Researcher: The target is an AsnC family transcriptional regulator from an Oceanospirillaceae bacterium.

Target sequence: MAYFVDAKDQAIISLLQKDGRMFVQDMAKVLNLTRATVTKRMAKLEAEGVITGYTAVVRNDFFDKKIRGWVMIVAVPNMEEEAIAQMKLITEISKIYTTNGKWDLTAEIRASDLEGFDRALSKIRQVAGIETTETNLLLSSRIGA

Starting binder: SRRRRRRRIRRLRRRIEEVLKELANAGNVRVTITTDPDDYYSVQVTETDGDGKTHTYSFTWPKDADEETLRLAAAFLEILLRRAERRAQ

Computed backbone of the complex, before any changes:
Amino acid sequence: MAYFVDAKDQAIISLLQKDGRMFVQDMAKVLNLTRATVTKRMAKLEAEGVITGYTAVVRNDFFDKKIRGWVMIVAVPNMEEEAIAQMKLITEISKIYTTNGKWDLTAEIRASDLEGFDRALSKIRQVAGIETTETNLLLSSRIGA
Amino acid sequence: SRRRRRRRIRRLRRRIEEVLKELANAGNVRVTITTDPDDYYSVQVTETDGDGKTHTYSFTWPKDADEETLRLAAAFLEILLRRAERRAQ
Repeated sequence: MAYFVDAKDQAIISLLQKDGRMFVQDMAKVLNLTRATVTKRMAKLEAEGVITGYTAVVRNDFFDKKIRGWVMIVAVPNMEEEAIAQMKLITEISKIYTTNGKWDLTAEIRASDLEGFDRALSKIRQVAGIETTETNLLLSSRIGA
Repeated sequence: SRRRRRRRIRRLRRRIEEVLKELANAGNVRVTITTDPDDYYSVQVTETDGDGKTHTYSFTWPKDADEETLRLAAAFLEILLRRAERRAQ
């Protein structure tokens, strides 16, 4: 039985995406709903797996991996899914996208140091079905520093 | 001090130039350097592995790049150089 997310559910989710620790009383006040309604809807969203969890967001300069880059990849036709499956095993890869045009895949790499970044690239280069790569190392932030 | 920082930046720039020159002399490595007259220094290093596959590393930074940027660029180019030297042996 599928669970449908309605406008009230969406509003609750939006508030929680901004502040996952928001009190039910405060959500109820903002949304002009009863606390009982908010509590019941939250419990259902969690039980149905619409809300899959909550996490702490940590400032980048604490436990974050400091070295970041993008890798654009040309893959052998018909081997993209196999390559993606192998790339998912590389812990330094934080995101993988399929693309259109010259490149077939793009990946975001985050590593704790340059040696780790290079090891991740070496692992990518060894993946069956990858032909060429182009890597851009992010050297410094011009915003947010 | 401001004077010591300027000296470190000059050393880093010289080191980057040295490493790029050494990379350009290594086998299976191509280096392309483009200087934007207005604002940017751009470098591409392309390695060709034993299977003939190519892997390009692109670096672009402003001409007034800070010390941290130059340190990262130099450090990564050193990694590429060490790899190129291993393959030459």

Modeller: Every structure and binding outcome here comes from computation, with no experimental measurement behind it.

Researcher: The first design changes S to N at position 58 and L to I at 80. Binder S58 hydrogen-bonds to target E134 and pairs backbones with T135; L80 has no lasting target contact. What is your verdict?

Modeller: Neutral; predicted binding is flat, so the start remains the running best. N58 adds a hydrogen bond to target N136, apparently too little to matter here. I80 stays out of contact.

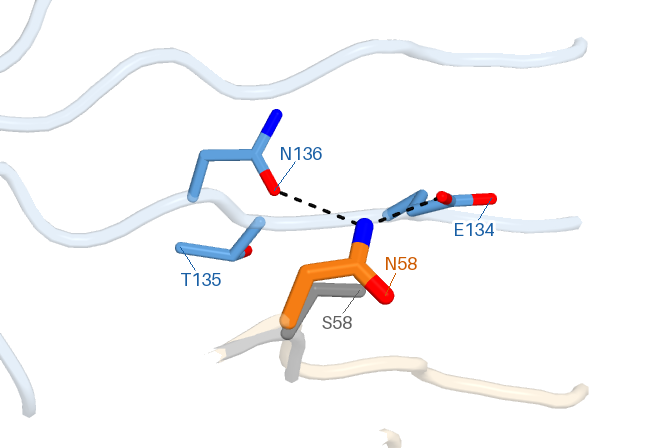
S to N at binder position 58 beside target E134, T135 and N136, with the old side chain gray, the new one orange and target residues blue. Each close-up shows one of several predicted models, with close polar atoms joined by dashes; the discussion ignores those that don't recur across predictions.

Researcher: Take P to K at position 62, L to K at 72 and I to H at 79. P62 sits off the interface, while helix residues L72 and I79 both touch target L114, with L72 also reaching L139 and I79 reaching E115 and D118. Is this deleterious?

Modeller: Yes, severely so in the prediction, which finds no reliable binding arrangement. Putting a charge among the target's leucines is a plausible cause, though the other changes may contribute.

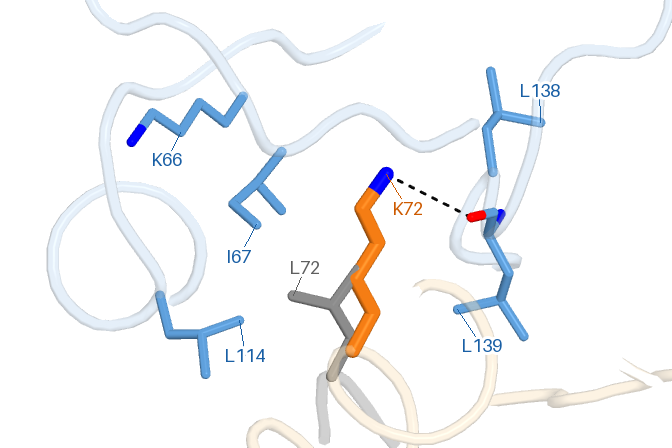
L to K at binder position 72, near target I67, L114 and L139.

Researcher: Consider Q to G at position 44, T to S at 54 and F to H at 76. Q44 grazes target E134, T54 pairs backbones with T133, and F76 rests against L114, F117 and L137. Is harm likely?

Modeller: Yes, predicted binding falls. S54 keeps the pairing, but G44 makes no contact and H76 loses target L137. A polar ring probably suits this hydrophobic patch poorly.

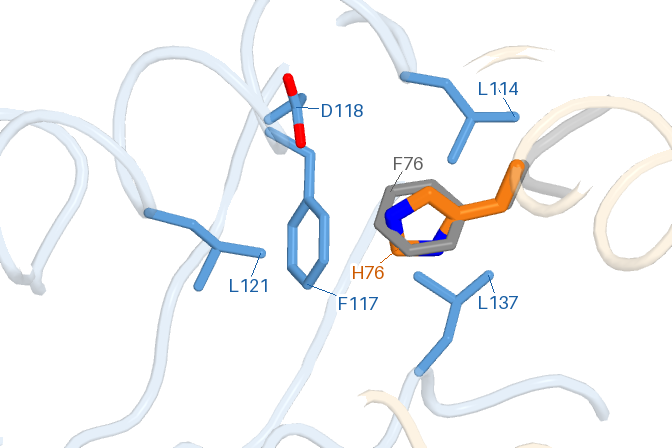
F to H at binder position 76, near target L114, F117 and L137.

Researcher: Suppose we change N to Q at position 25, S to N at 58 and F to M at 59. N25 is off the interface, S58 bonds to target E134 and T135, and F59 only brushes L137. Is the complex more or less stable?

Modeller: More stable, by prediction, and this becomes the running best. M59 lies against target L137 and L139, while N58 bonds to N136 and extends the backbone pairing to L137. Binder E68 also gains a salt bridge to target K65. Since N58 brought no gain earlier, I suspect flexible methionine helps the strand settle, but it is not isolated.

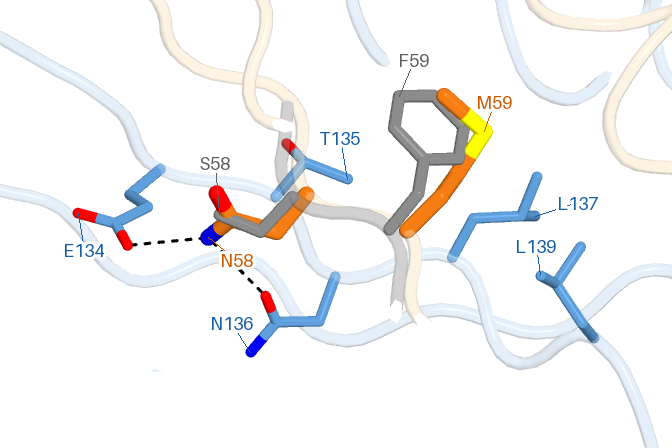
S to N at binder position 58 and F to M at 59, near target E134, N136, L137 and L139.

Researcher: Now Q to K at position 44, H to N at 55 and T to Y at 56. Q44 grazes target E134, H55 touches R125 and hydrogen-bonds to T133, and T56 touches E134 while pairing with T133 and T135. Will it bind worse?

Modeller: Yes, it is predicted to. K44 gains a salt bridge to target E134, N55 keeps the old contacts and Y56 reaches T132. However, binder T54 loses its pairing and K53 leaves target E131, suggesting that this end of the strand loosens.

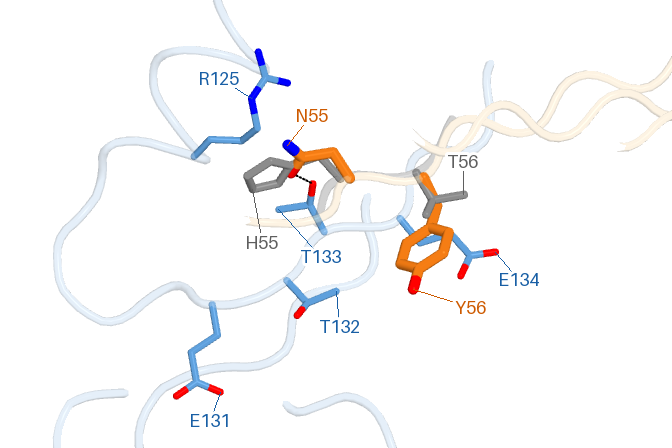
T to Y at binder position 56 and H to N at 55, near target R125, T132, T133 and E134.

Researcher: How do you judge E to S at position 47 with H to N at 55? Both old residues touch target R125, E47 only faintly, and H55 also bonds to T133.

Modeller: Unfavourable; predicted binding goes down. S47 makes no contact, and although N55 keeps its partners, binder K53 again leaves target E131 and binder Y57 leaves T135. Both designs with N55 suffer, so histidine may support the strand better.

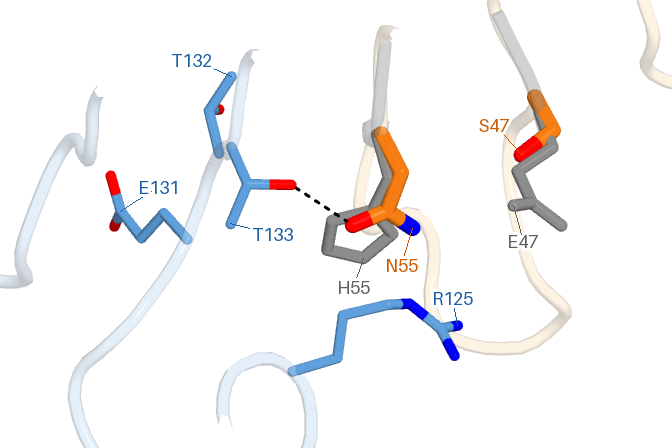
H to N at binder position 55 and E to S at 47, near target R125, E131 and T133.

Researcher: Are T to L at position 54 and A to G at 75 deleterious? T54 pairs backbones with target T133, and A75 just brushes L114.

Modeller: No, the pair is predicted to be advantageous and gives the new running best. L54 and G75 make the same contacts as their predecessors, so contacts do not explain the gain.

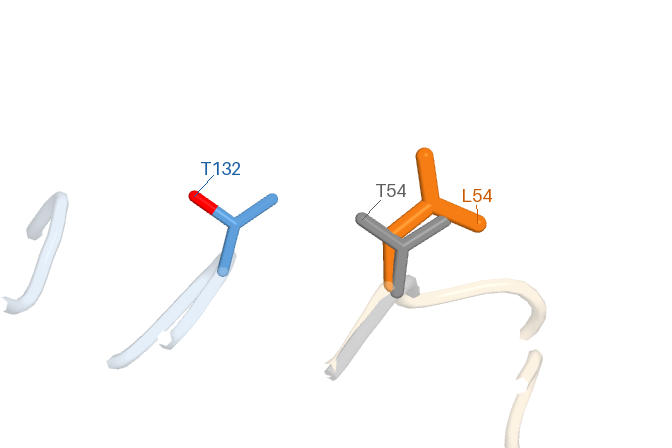
T to L at binder position 54, near target T132.

Researcher: Are L to S at position 54 and M to W at 59 likely to be harmful? L54 pairs with target T133, and M59 lies against L137 and L139.

Modeller: Yes, the prediction is poorer. S54 still pairs, but W59 scarcely reaches target L137, and binder N58 loses its backbone bond there. Like the original phenylalanine, a rigid ring seems to fit less well than methionine.

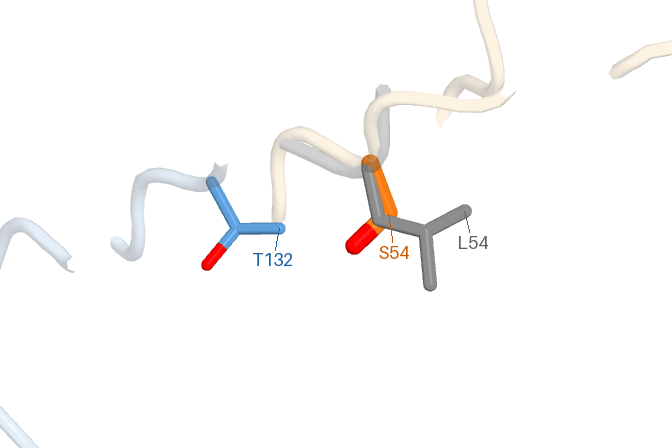
L to S at binder position 54, near target T132.

Researcher: What happens to stability with T to L at position 56, N to Y at 58 and G to V at 75? T56 and N58 pair with the target strand and touch E134, N58 also bonds to N136, and G75 grazes L114.

Modeller: The modelled complex is much less stable. L56 keeps its contacts and V75 presses against target L114, but Y58 loses the side-chain hydrogen bonds and the L137 pairing. Binder M59 leaves L137 too. Added bulk may be prying the partners apart.

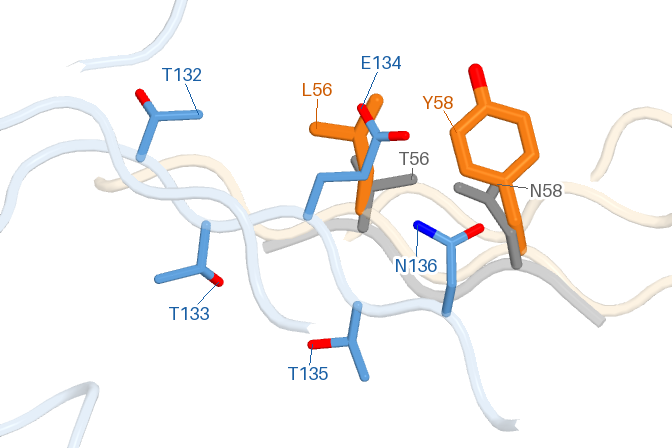
N to Y at binder position 58 and T to L at 56, near target T133, E134, T135 and N136.

Researcher: Will R to A at position 4 and T to V at 60 make it bind worse? R4 is off the interface, and T60 skims target L139.

Modeller: No, predicted binding is about equal, and the running best stays. Both positions remain peripheral, which probably explains the tolerance, although binder L72 slips off target L139.

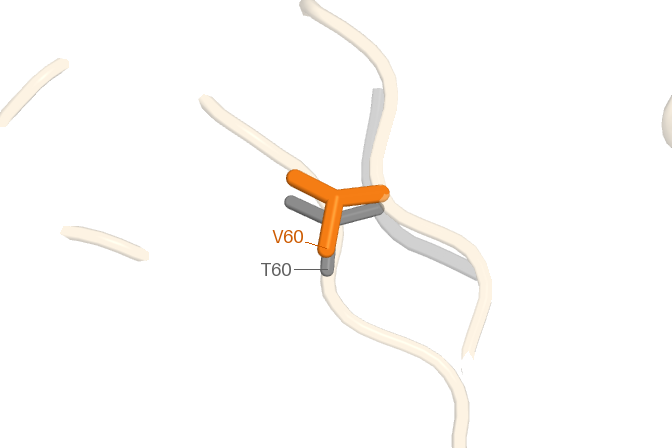
T to V at binder position 60, with no target residue close enough to draw.

Researcher: What is the verdict on N to R at position 58 and R to I at 71? N58 bonds to target E134 and N136 and pairs with T135 and L137; R71 brushes L114.

Modeller: Neutral in the prediction, so neither is kept. I71 makes no contact. R58 preserves the pairing and forms a salt bridge with target E134, which may offset the lost hydrogen bonds.

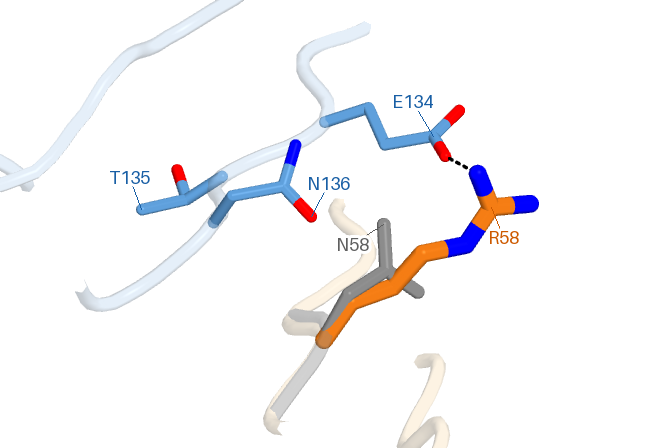
N to R at binder position 58, near target E134, T135 and N136.

Researcher: Take L to M at position 54, L to Y at 72 and F to D at 76. L54 pairs with target T133, L72 touches I67, L114 and L139, and F76 covers L114, F117, L121 and L137. Is that deleterious?

Modeller: Yes, predicted binding falls sharply, with no trustworthy placement of the binder. Aspartate would bring a charge into a hydrophobic patch beside acidic target D118, and tyrosine may crowd its site. Either could be responsible.

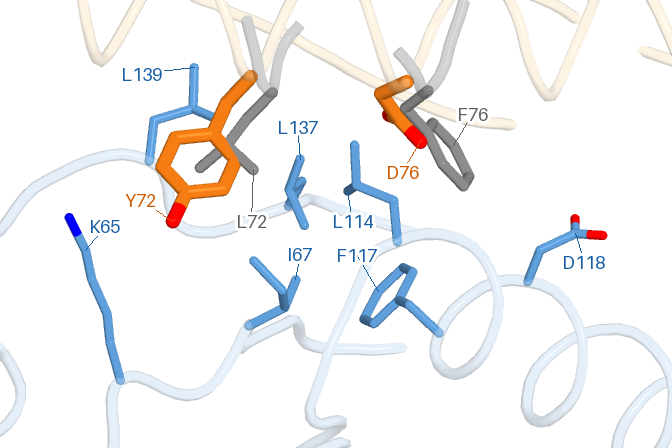
L to Y at binder position 72 and F to D at 76, near target I67, L114, F117, D118 and L139.

Researcher: Is harm likely from F to W at position 76, R to E at 82 and R to F at 83? F76 covers that hydrophobic patch, R82 grazes target E115, and R83 forms a salt bridge with D118 while sitting near R125.

Modeller: Yes, large harm is predicted. E82 makes no contact and F83 gives up the salt bridge. W76 keeps the patch and reaches target D118, but binder Y57 and M59 lose T135 and L137 respectively. An oversized ring and lost charge complementarity probably both count.

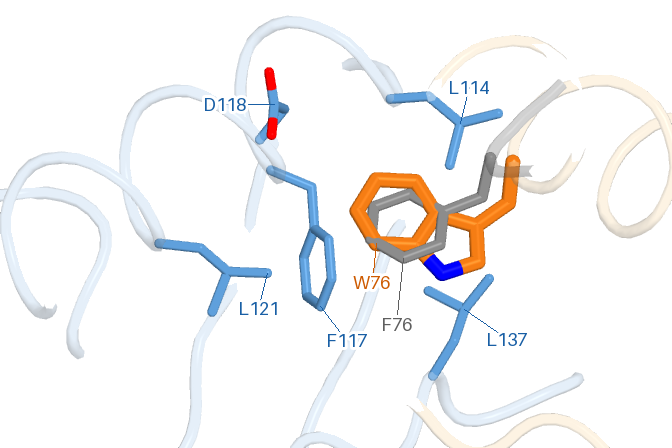
F to W at binder position 76, near target L114, F117, D118, L121 and L137.

Researcher: Consider H to Y at position 55, N to Q at 58 and L to I at 72. H55 bonds to target T133, N58 bonds to E134 and N136, and L72 touches I67, L114 and L139. More or less stable?

Modeller: Less stable, as computed. Y55 and Q58 lose those side-chain hydrogen bonds, I72 trades target L114 for L137, and binder L54 stops pairing. Similar side chains apparently do not reproduce the geometry.

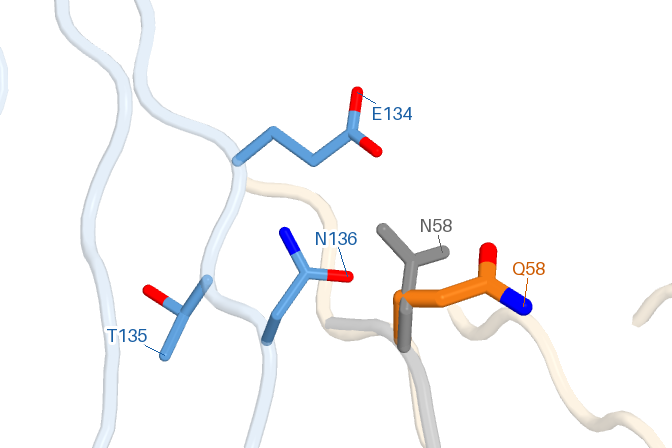
N to Q at binder position 58, near target E134, T135 and N136.

Researcher: Now N to T at position 58, T to R at 69 and L to I at 72. N58 and L72 have those same partners, and T69 rests on target L139. Will it bind worse?

Modeller: Yes, in the prediction. R69 adds a hydrogen bond to target S140, but T58 keeps only its backbone pairing and I72 touches only I67. Those losses probably outweigh the addition.

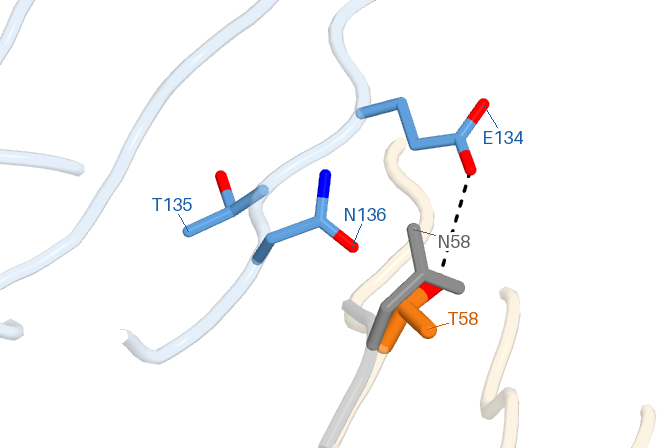
N to T at binder position 58, near target E134, T135 and N136.

Researcher: How would you rate T to K at position 56, T to R at 60 and I to H at 79? T56 pairs with the target strand and touches E134, T60 skims L139, and I79 meets L114 and D118.

Modeller: Unfavourable; expected binding drops. The contacts largely persist, but K56 sits near the like charge of target K102, and H79 puts a polar ring against L114. Either might be costly.

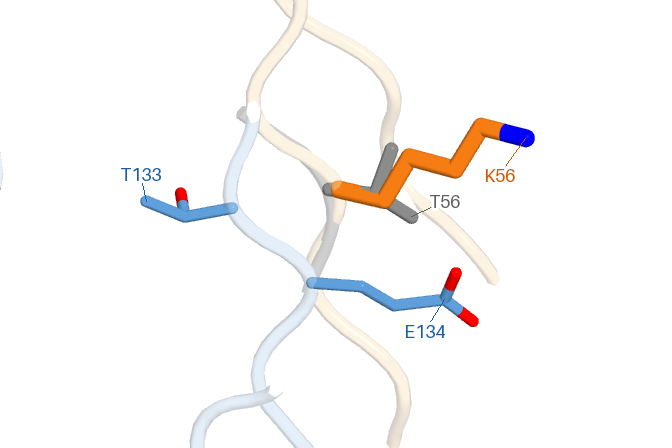
T to K at binder position 56, near target T133 and E134.

Researcher: Are L to T at position 72 and A to V at 73 deleterious? L72 touches target I67, L114 and L139, while A73 only grazes L139.

Modeller: No, they are predicted to be neutral, leaving the running best unchanged. T72 retains only target L139, and V73 now rests against it too, perhaps compensating for its smaller neighbour.

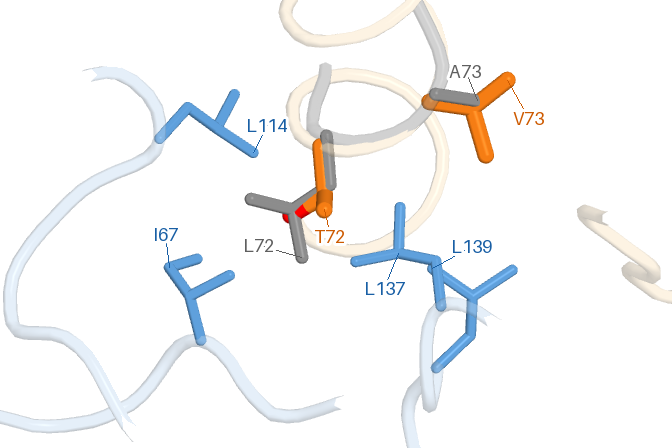
L to T at binder position 72 and A to V at 73, near target I67, L114, L137 and L139.

Researcher: Are T to D at position 60 and D to S at 66 likely to do harm? T60 skims target L139, and loop residue D66 has no lasting contact.

Modeller: No, predicted binding holds level, and neither is carried forward. Both remain marginal to the interface, so their charge seems unimportant.

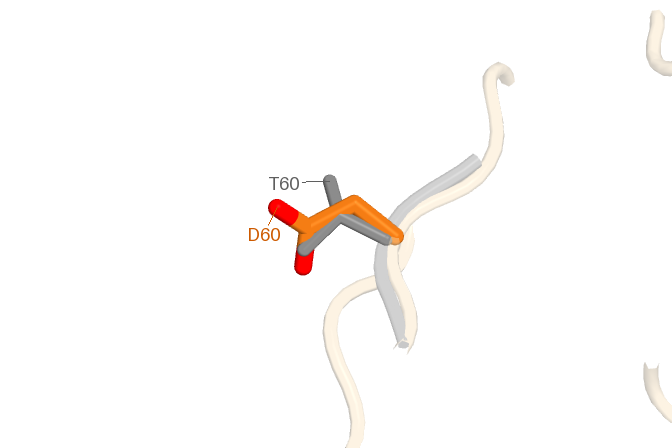
T to D at binder position 60, with no target residue close enough to draw.

Researcher: Suppose we change Y to M at position 57, E to R at 68 and F to M at 76. Y57 touches target L121 and T135 and bonds to R125, E68 brushes K65, and F76 covers L114, F117, L121 and L137. How does stability respond?

Modeller: The complex is predicted to be more stable, making this the running best. M57 keeps only target T135, R68 lies against K65, and M76 touches L114, D118 and L137. Binder E47 gains a salt bridge to target R125, but that also appeared in poorer designs. Flexible methionines may let strand and helix fit together better, though no change can be credited alone.

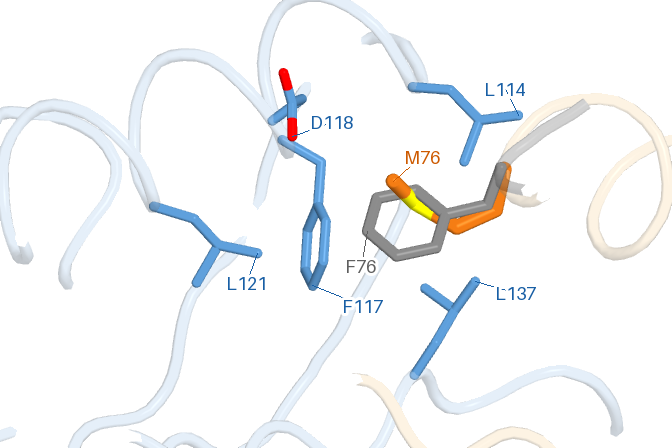
F to M at binder position 76, near target L114, F117, D118, L121 and L137.

Researcher: Which design is best overall?

Modeller: That last one, with a confidently modelled interface and far better predicted binding than the start. It carries Q25, L54, M57, N58, M59, R68, G75 and M76.

Final binder: SRRRRRRRIRRLRRRIEEVLKELAQAGNVRVTITTDPDDYYSVQVTETDGDGKLHTMNMTWPKDADERTLRLAAGMLEILLRRAERRAQ

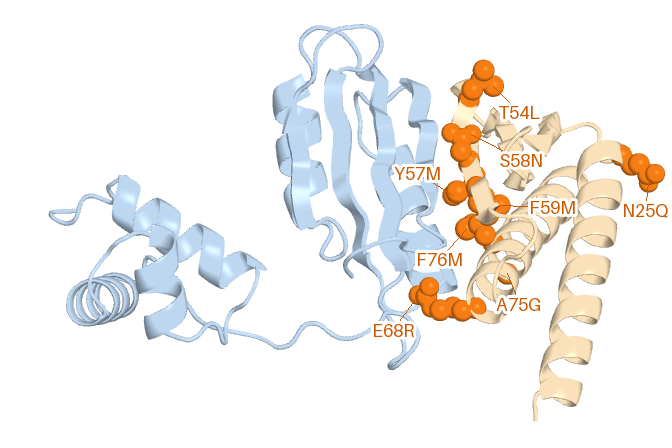
The whole final complex, with the target pale blue, the binder pale orange and side chains that differ from the start as orange spheres.

Researcher: What does this target want from a binder?

Modeller: The predictions favour a binder strand, around positions 54 to 58, pairing with the target backbone from T133 to L137. They favour keeping H55 and T56, with a polar partner for target E134 at 58, either asparagine or arginine. Methionines suit 57 and 59, and leucine suits 54 for unclear reasons.

On the binder helix, they favour moderately sized hydrophobic residues, L72, M76 and I79, against the target surface around L114, L137 and L139, with little bulk at 75 and R83 bridging to target D118. Binder positions 4, 60 and 66 look tolerant.

They disfavour charges at binder positions 72 and 76, histidine at 76 or 79, tryptophan at 59 or 76, and changes that loosen the strand pairing. Because the changes came in groups, these preferences are inferences, and real binding remains unknown.